Target, bacterial glutamyl-tRNA amidotransferase: MSLKQQITEDMKTAMRAKDGARLGAIRLLLAAIKQREVDERIEVSDTDVIAVIEKMIKQRRDSITQYEAAARQELADAEKFEISVLQAYMPQPMSEAEVAAAIADAIASSGAKSPQEMGKVIALLKPQLAGRADMGKVSALVKAQLSK

Starting minibinder: SRRRARRVLRRFAEKAAPLRERFGKEIRALRRRAERFPEFAEYWRAQAKRLLRLLRARLIKLRREYRSELRKASQ

Predicted structure:
Amino acid sequence: MSLKQQITEDMKTAMRAKDGARLGAIRLLLAAIKQREVDERIEVSDTDVIAVIEKMIKQRRDSITQYEAAARQELADAEKFEISVLQAYMPQPMSEAEVAAAIADAIASSGAKSPQEMGKVIALLKPQLAGRADMGKVSALVKAQLSK
Amino acid sequence: SRRRARRVLRRFAEKAAPLRERFGKEIRALRRRAERFPEFAEYWRAQAKRLLRLLRARLIKLRREYRSELRKASQ
Repeated sequence: MSLKQQITEDMKTAMRAKDGARLGAIRLLLAAIKQREVDERIEVSDTDVIAVIEKMIKQRRDSITQYEAAARQELADAEKFEISVLQAYMPQPMSEAEVAAAIADAIASSGAKSPQEMGKVIALLKPQLAGRADMGKVSALVKAQLSK
Repeated sequence: SRRRARRVLRRFAEKAAPLRERFGKEIRALRRRAERFPEFAEYWRAQAKRLLRLLRARLIKLRREYRSELRKASQ
């Protein structure tokens, strides 16, 4: 069962349970998925859905910081709840050792020798690391490795 | 003191105006999307409302940064 199908079934379960807060979070996720499908003229893969979820989680973390700075804790708490719903669909994180091994393998496979070739290393890493590692940190590590 | 107060207000306005303009553009675009996709209209409108709340939070933070300076400049 695809991730989009699982999210759709979870929407139906939340409707039957009359869990309004969870239902609202799931329906907003499905709307974001639909937006991507229309904008890019695709049917989303599981990797695409994970990317949508990552973006939504990041946006909500940023919002929490702003709401707490403005003393709007109720709004921050609502965002935290939405993150908890979204996080349930994310794959298991990779360990630092697993990430390091994947980076070494991608550099070797790509033949990249300089930071200017970082893009092809990242392209090899994205499919396997999406949702499981911080791609900002991965990019920094790849760049550092290629700058030797 | 009146000159200092005007300078503080001008700096606040200079920082606030681009936030209001950018958020306004995005909010209008989301409301247009709600018209284009009626099936999900409720959720596009909810996203627009979320951006409005976020703008308000950003402006509250900005006002706090200038509040002390404005009180000093007004006395």

All structures and outcomes here were computed, and none was tested experimentally.

## Candidate 1

The binder received R33->D, R36->A, Q47->K and K61->R. In helix 1, R33 had contacted target Q35 and formed a salt bridge with D39, while R36 had no steady partner. In helix 2, Q47 had grazed target L28 and R60, and K61 had touched A69.

The set was annotated as affinity-reducing in the prediction. No reliable binding pose emerged. Aspartate facing target D39 may have been repelled, but no single change could be blamed. The starting design remained the current lead.

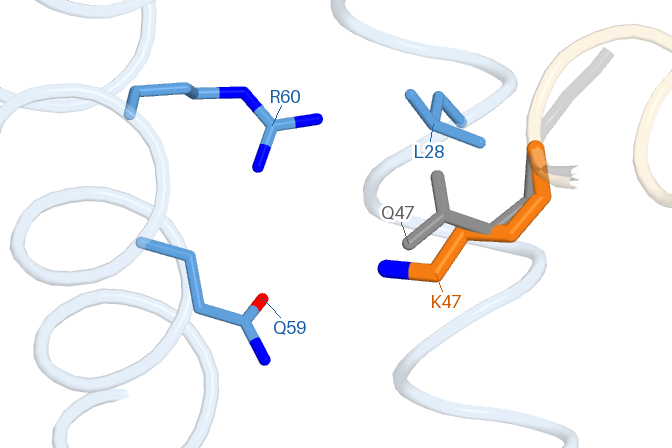
Q47->K overlaid on the lead's pose near target L28, Q59 and R60, with the old side chain gray, the new one orange and target residues blue. Dashes in these pictures mark polar contacts in a single prediction; the text goes by what most predictions agree on, which may be fewer bonds.

## Candidate 2

L54->M replaced a helix 2 leucine that had rested against target S63 and Q66.

The change was predicted to be unfavorable for binding, and the binder could not be placed with confidence. Methionine is also hydrophobic but longer and more flexible, so leucine's branched shape may have mattered.

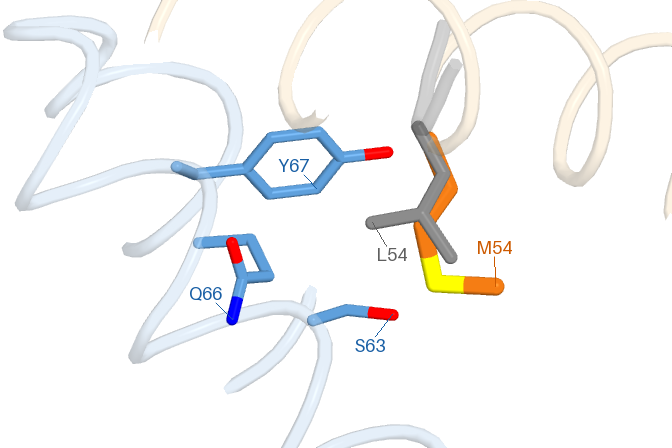
L54->M beside target S63, Q66 and Y67.

## Candidate 3

R50->Q replaced a helix 2 arginine that had formed salt bridges with target E79 and E82, close to the target's own positive R60.

In this model, the binder appeared worse at binding, with no dependable pose. Neutral glutamine cannot form those salt bridges, which probably outweighed any relief of repulsion from target R60.

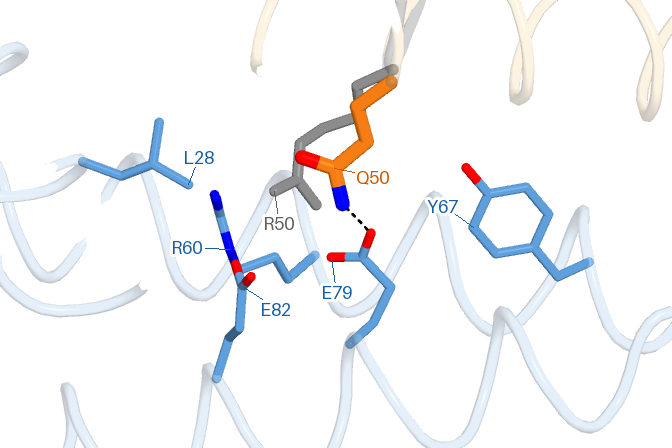
R50->Q among target L28, R60, Y67, E79 and E82.

## Candidate 4

F40->Y was paired with L54->Q. F40, in the binder's loop, had touched target A31 and K34, and L54 had touched S63 and Q66.

Under these changes, predicted affinity went down and the pose became uncertain. Both added polar groups at packing positions, where shedding water may have been costly.

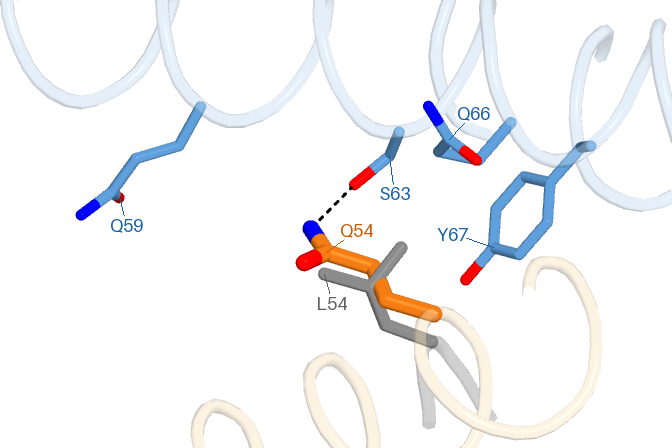
L54->Q near target Q59, S63, Q66 and Y67.

## Candidate 5

R50->Q was combined with L54->F, altering the binder's partner for target E79 and E82 and its contact with S63 and Q66.

The computed annotation was affinity-reducing, with no reliable pose. R50->Q had already been harmful alone, so this said little about phenylalanine at 54.

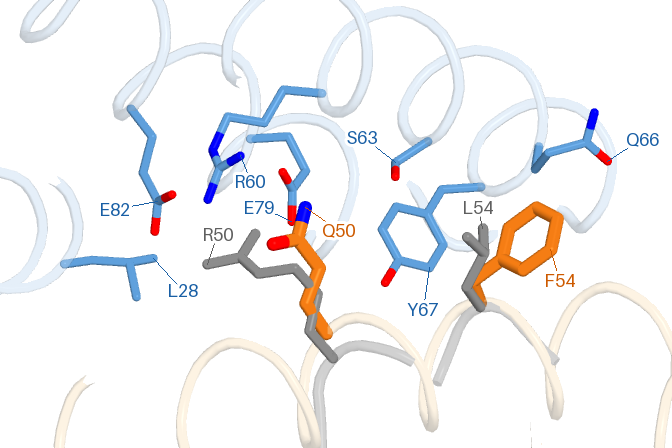
R50->Q and L54->F overlaid on the lead's pose near target R60, S63, Q66, E79 and E82.

## Candidate 6

F40->L exchanged the loop ring lying against target A31 and K34 for a smaller hydrophobic side chain.

The change was predicted to be favorable for binding. L40 touched target K34 and Q35, while binder F37 lost target V38 and binder Y43 lost L28. Leucine may have fitted this helix surface more comfortably, though the contacts alone did not explain the gain. This became the current lead.

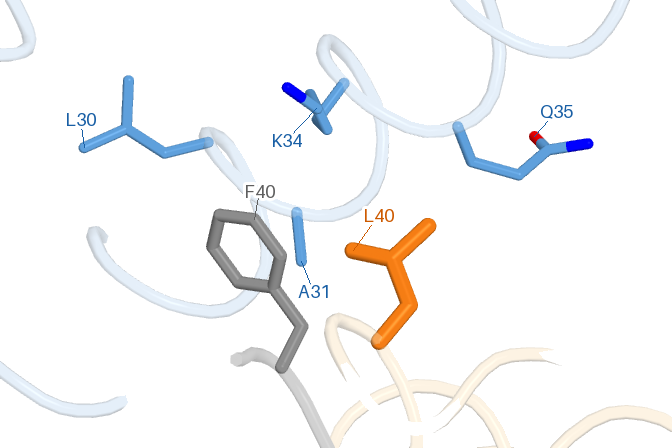
F40->L beside target L30, A31, K34 and Q35.

## Candidate 7

R33->Y and R50->E were made together. Binder R33 now only brushed target Q35 and D39, while R50 still paired with E79 and E82.

In this model, the pair left the binder much worse at binding, without a credible pose. A negative charge facing two target glutamates was the likelier cause, although it was not isolated.

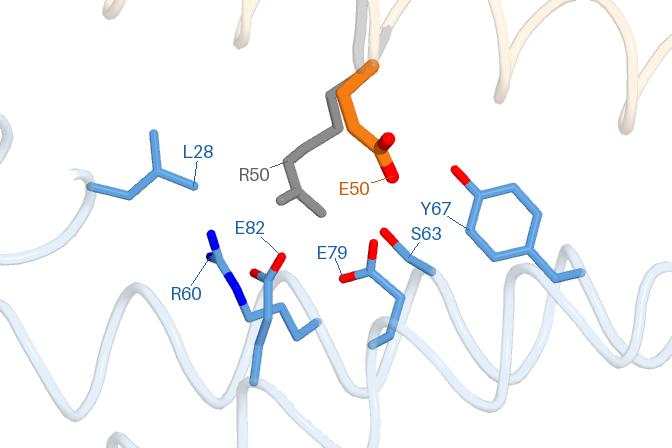
R50->E overlaid on the lead's pose near target R60, E79 and E82.

## Candidate 8

R58->L replaced a helix 2 arginine that had leaned on target Q66.

Under this change, predicted affinity went down. L58 still touched Q66, and binder K61 gained target A70, but binder R53, L54 and I60 lost target Y67, S63 and A70, respectively. The shorter, nonpolar side chain may have shifted how the helix sat.

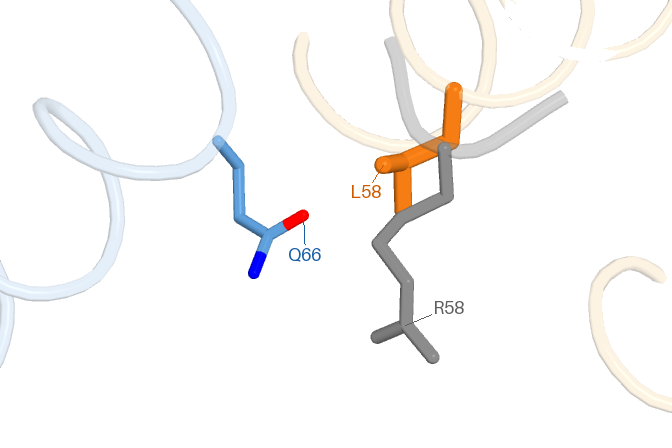
R58->L beside target Q66.

## Candidate 9

W44->Y and R53->I both fell in helix 2, where W44 had touched target Q35 and R53 had touched Y67.

The computed annotation was affinity-enhancing. Y44 kept Q35, and I53 packed against both Y67 and L75. Binder Y43 regained target L28 and hydrogen-bonded to Q35, binder R58 hydrogen-bonded to Q66, and binder I60 lost A70. Isoleucine plausibly suited the hydrophobic Y67 and L75 patch better than a charged residue, but the two changes were not separated. Both entered the current lead.

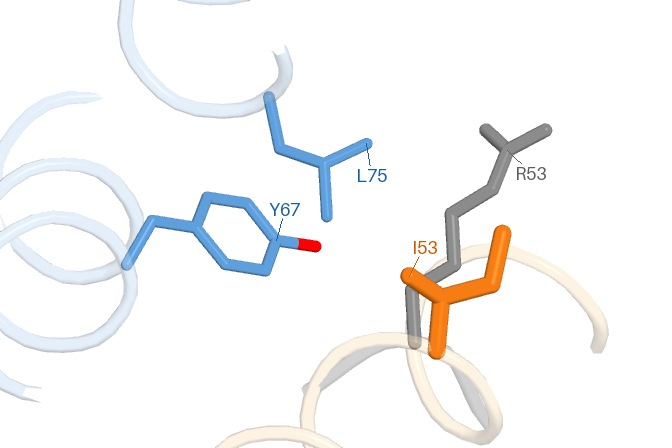
R53->I beside target Y67 and L75.

## Candidate 10

K15->T altered a helix 1 position with no steady target contact.

The change was predicted to be about neutral for binding. T15 also found no partner. Binder R58's hydrogen bond to target Q66 disappeared, suggesting that this bond alone was not decisive. The current lead was kept.

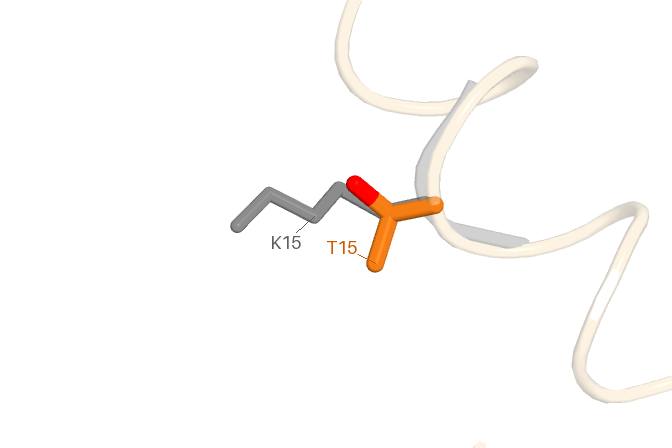
K15->T, with no target residue close enough to draw.

## Candidate 11

R58->A shortened the binder arginine that both packed against and hydrogen-bonded to target Q66.

In this model, the binder appeared far worse at binding and had no dependable pose. Alanine offers neither reach nor polar groups. Together with the leucine result, this suggested that the site preferred a long side chain with a polar tip.

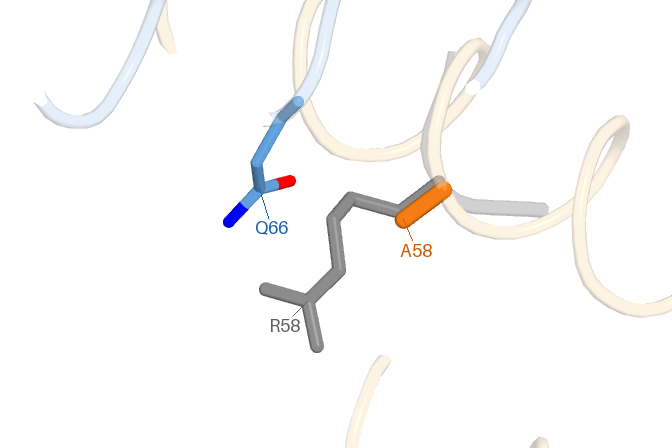
R58->A beside target Q66.

## Candidate 12

The changes were R33->D, R50->S, L54->Q and R64->E. Binder R33 had paired with target D39, and R50 with E79 and E82. L54 had touched Q66 and Y67, and R64, in helix 2, had contacted A70 and hydrogen-bonded to its backbone.

Under this set, predicted affinity fell sharply, and no trustworthy pose remained. Lost salt bridges, poorer packing and glutamate's inability to donate that hydrogen bond could all have contributed.

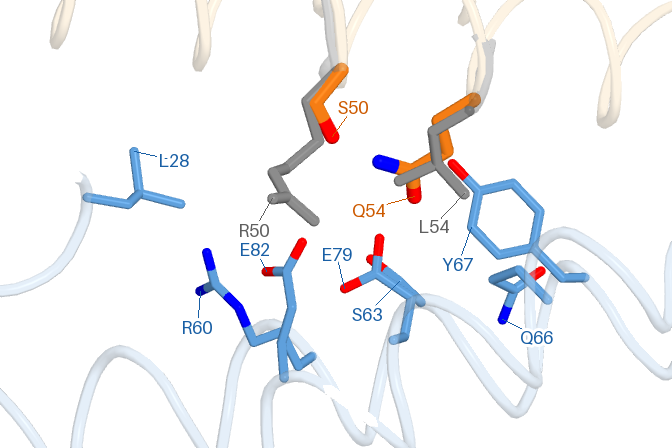
R50->S and L54->Q overlaid on the lead's pose near target S63, Q66, Y67, E79 and E82.

## Candidate 13

L40->F restored the original loop residue where leucine had touched target K34 and Q35, while R50->E reversed the charge facing E79 and E82.

The computed annotation was strongly affinity-reducing, with the pose unresolved. Phenylalanine had supported a pose in the starting design, so repulsion at binder position 50 was probably the larger problem.

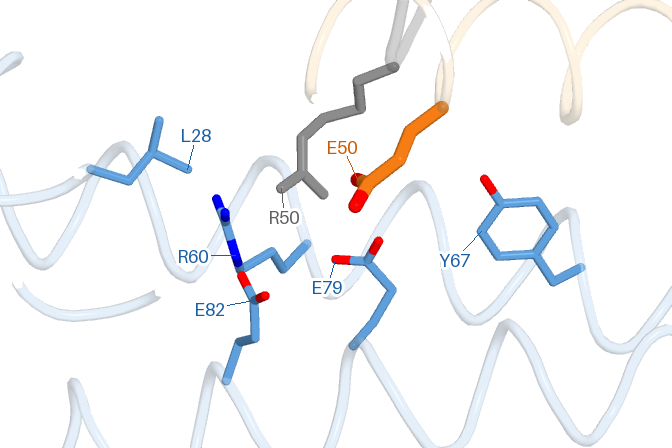
R50->E among target L28, R60, Y67, E79 and E82.

## Candidate 14

A5->E, R6->G and L9->R in helix 1 accompanied I60->Q in helix 2. None of these binder residues had a steady target contact in the current lead.

The set was predicted to be favorable for binding. Binder Q60 hydrogen-bonded to R72 in a target loop, while the other three stayed out of contact. Binder L40 gained target V38, and Y43 lost its hydrogen bond to Q35. Glutamine's carbonyl can accept a hydrogen bond from arginine, offering a plausible explanation, but indirect helix 1 effects could not be excluded. All four were carried forward.

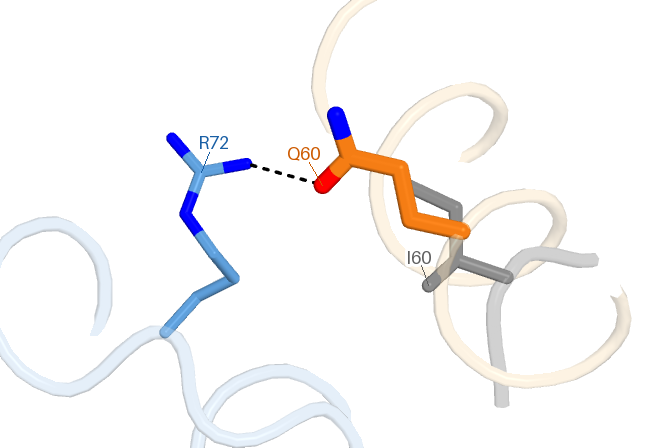
I60->Q beside target R72.

## Candidate 15

This candidate carried L40->Y, R50->E, L54->N and K61->E. Binder L40 had touched target K34, Q35 and V38, and R50 had contacted R60 and paired with E79 and E82. L54 had touched Q66 and Y67, and K61 had touched A69 and A70.

In this model, the binder appeared much worse at binding and could not be reliably placed. Charge reversal at 50 was again suspect, though added polarity at 40 and 54 or the new charge at 61 may have contributed.

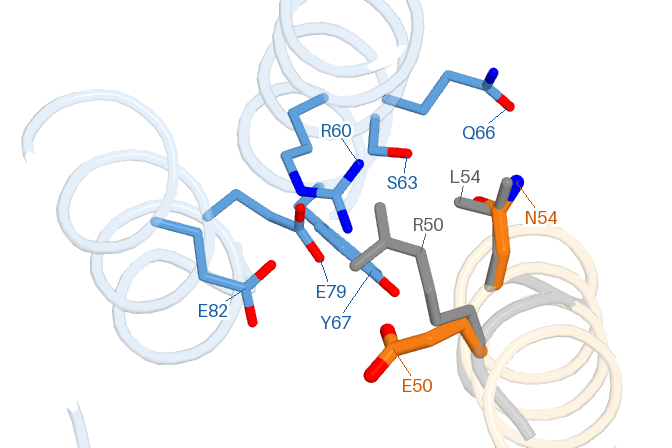
R50->E and L54->N overlaid on the lead's pose near target R60, Q66, Y67, E79 and E82.

## Candidate 16

E42->L and A46->G fell early in helix 2. E42 had formed a salt bridge with target R27, and A46 had only skimmed L28.

Under this pair, predicted affinity held roughly steady. L42 packed against target R27 and A31, and G46 had no steady contact. Hydrophobic contact may have offset the lost salt bridge. Neither change was adopted.

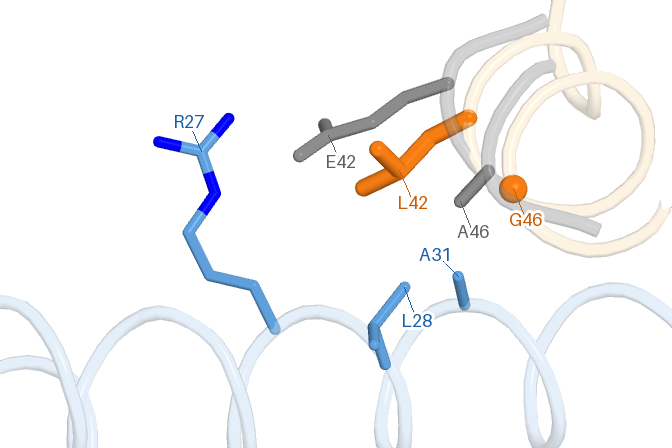
E42->L and A46->G near target R27, L28 and A31.

## Candidate 17

The binder received R33->V, L40->A, Y44->D and R50->Y. R33 had grazed target D39, L40 had touched K34, Q35 and V38, and Y44 had touched Q35. R50 had contacted R60 and paired with E79 and E82.

The computed annotation was strongly affinity-reducing, and no convincing pose was found. Smaller side chains at 40 and 44 probably gave up packing, and tyrosine lacked the charge for the glutamate pair. Their separate effects were unknown.

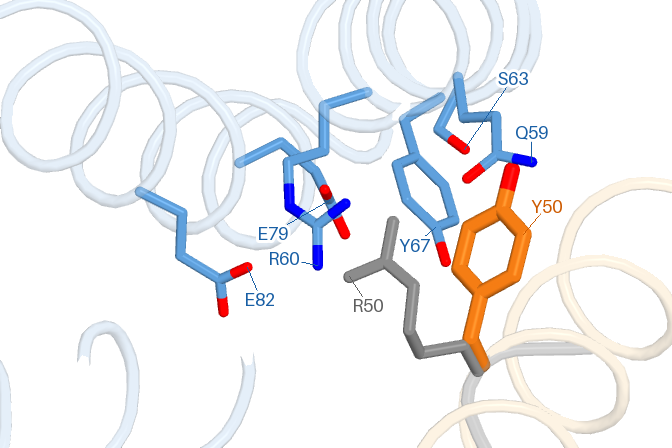
R50->Y overlaid on the lead's pose near target R60, Y67, E79 and E82.

## What the predictions favor

Candidate 14 was the best design, with a confidently modelled interface and far better predicted binding than the start. It carried A5->E, R6->G, L9->R, F40->L, W44->Y, R53->I and I60->Q.

Final sequence: SRRREGRVRRRFAEKAAPLRERFGKEIRALRRRAERFPELAEYYRAQAKRLLILLRARLQKLRREYRSELRKASQ

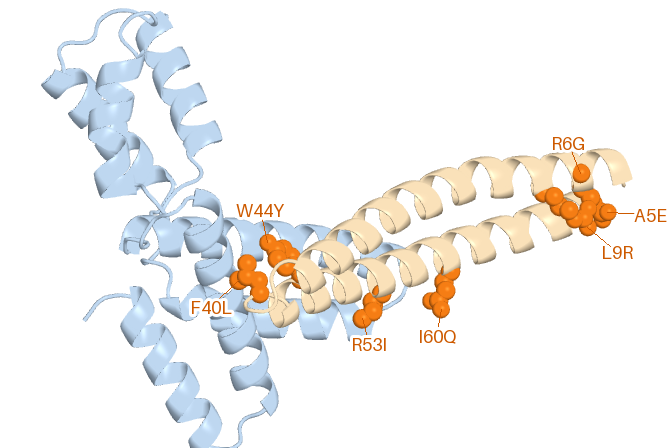
The final complex, with the target pale blue, the binder pale orange and side chains that differ from the start as orange spheres.

The predictions favored arginine at binder position 50, facing target E79 and E82; every candidate that replaced it did worse. They also favored leucine at 54 against target Q66 and Y67, arginine at 58 reaching Q66, and leucine over phenylalanine at 40 against K34, Q35 and V38.

Support was less direct for isoleucine at binder position 53 on target Y67 and L75, tyrosine at 44 on Q35, and glutamine at 60 toward R72, since each arrived with other changes. Binder Y43 covered target L28, A31, A32 and Q35, A57 met Y67, and K61 and R64 met the A69 and A70 end of the site, though none was varied alone. Position 42, facing target R27, appeared to accept either glutamate or leucine.

The predictions argued against removing or reversing the charge at binder position 50, shortening 58 or substituting methionine at 54, and more tentatively against polar residues at 40 and 54.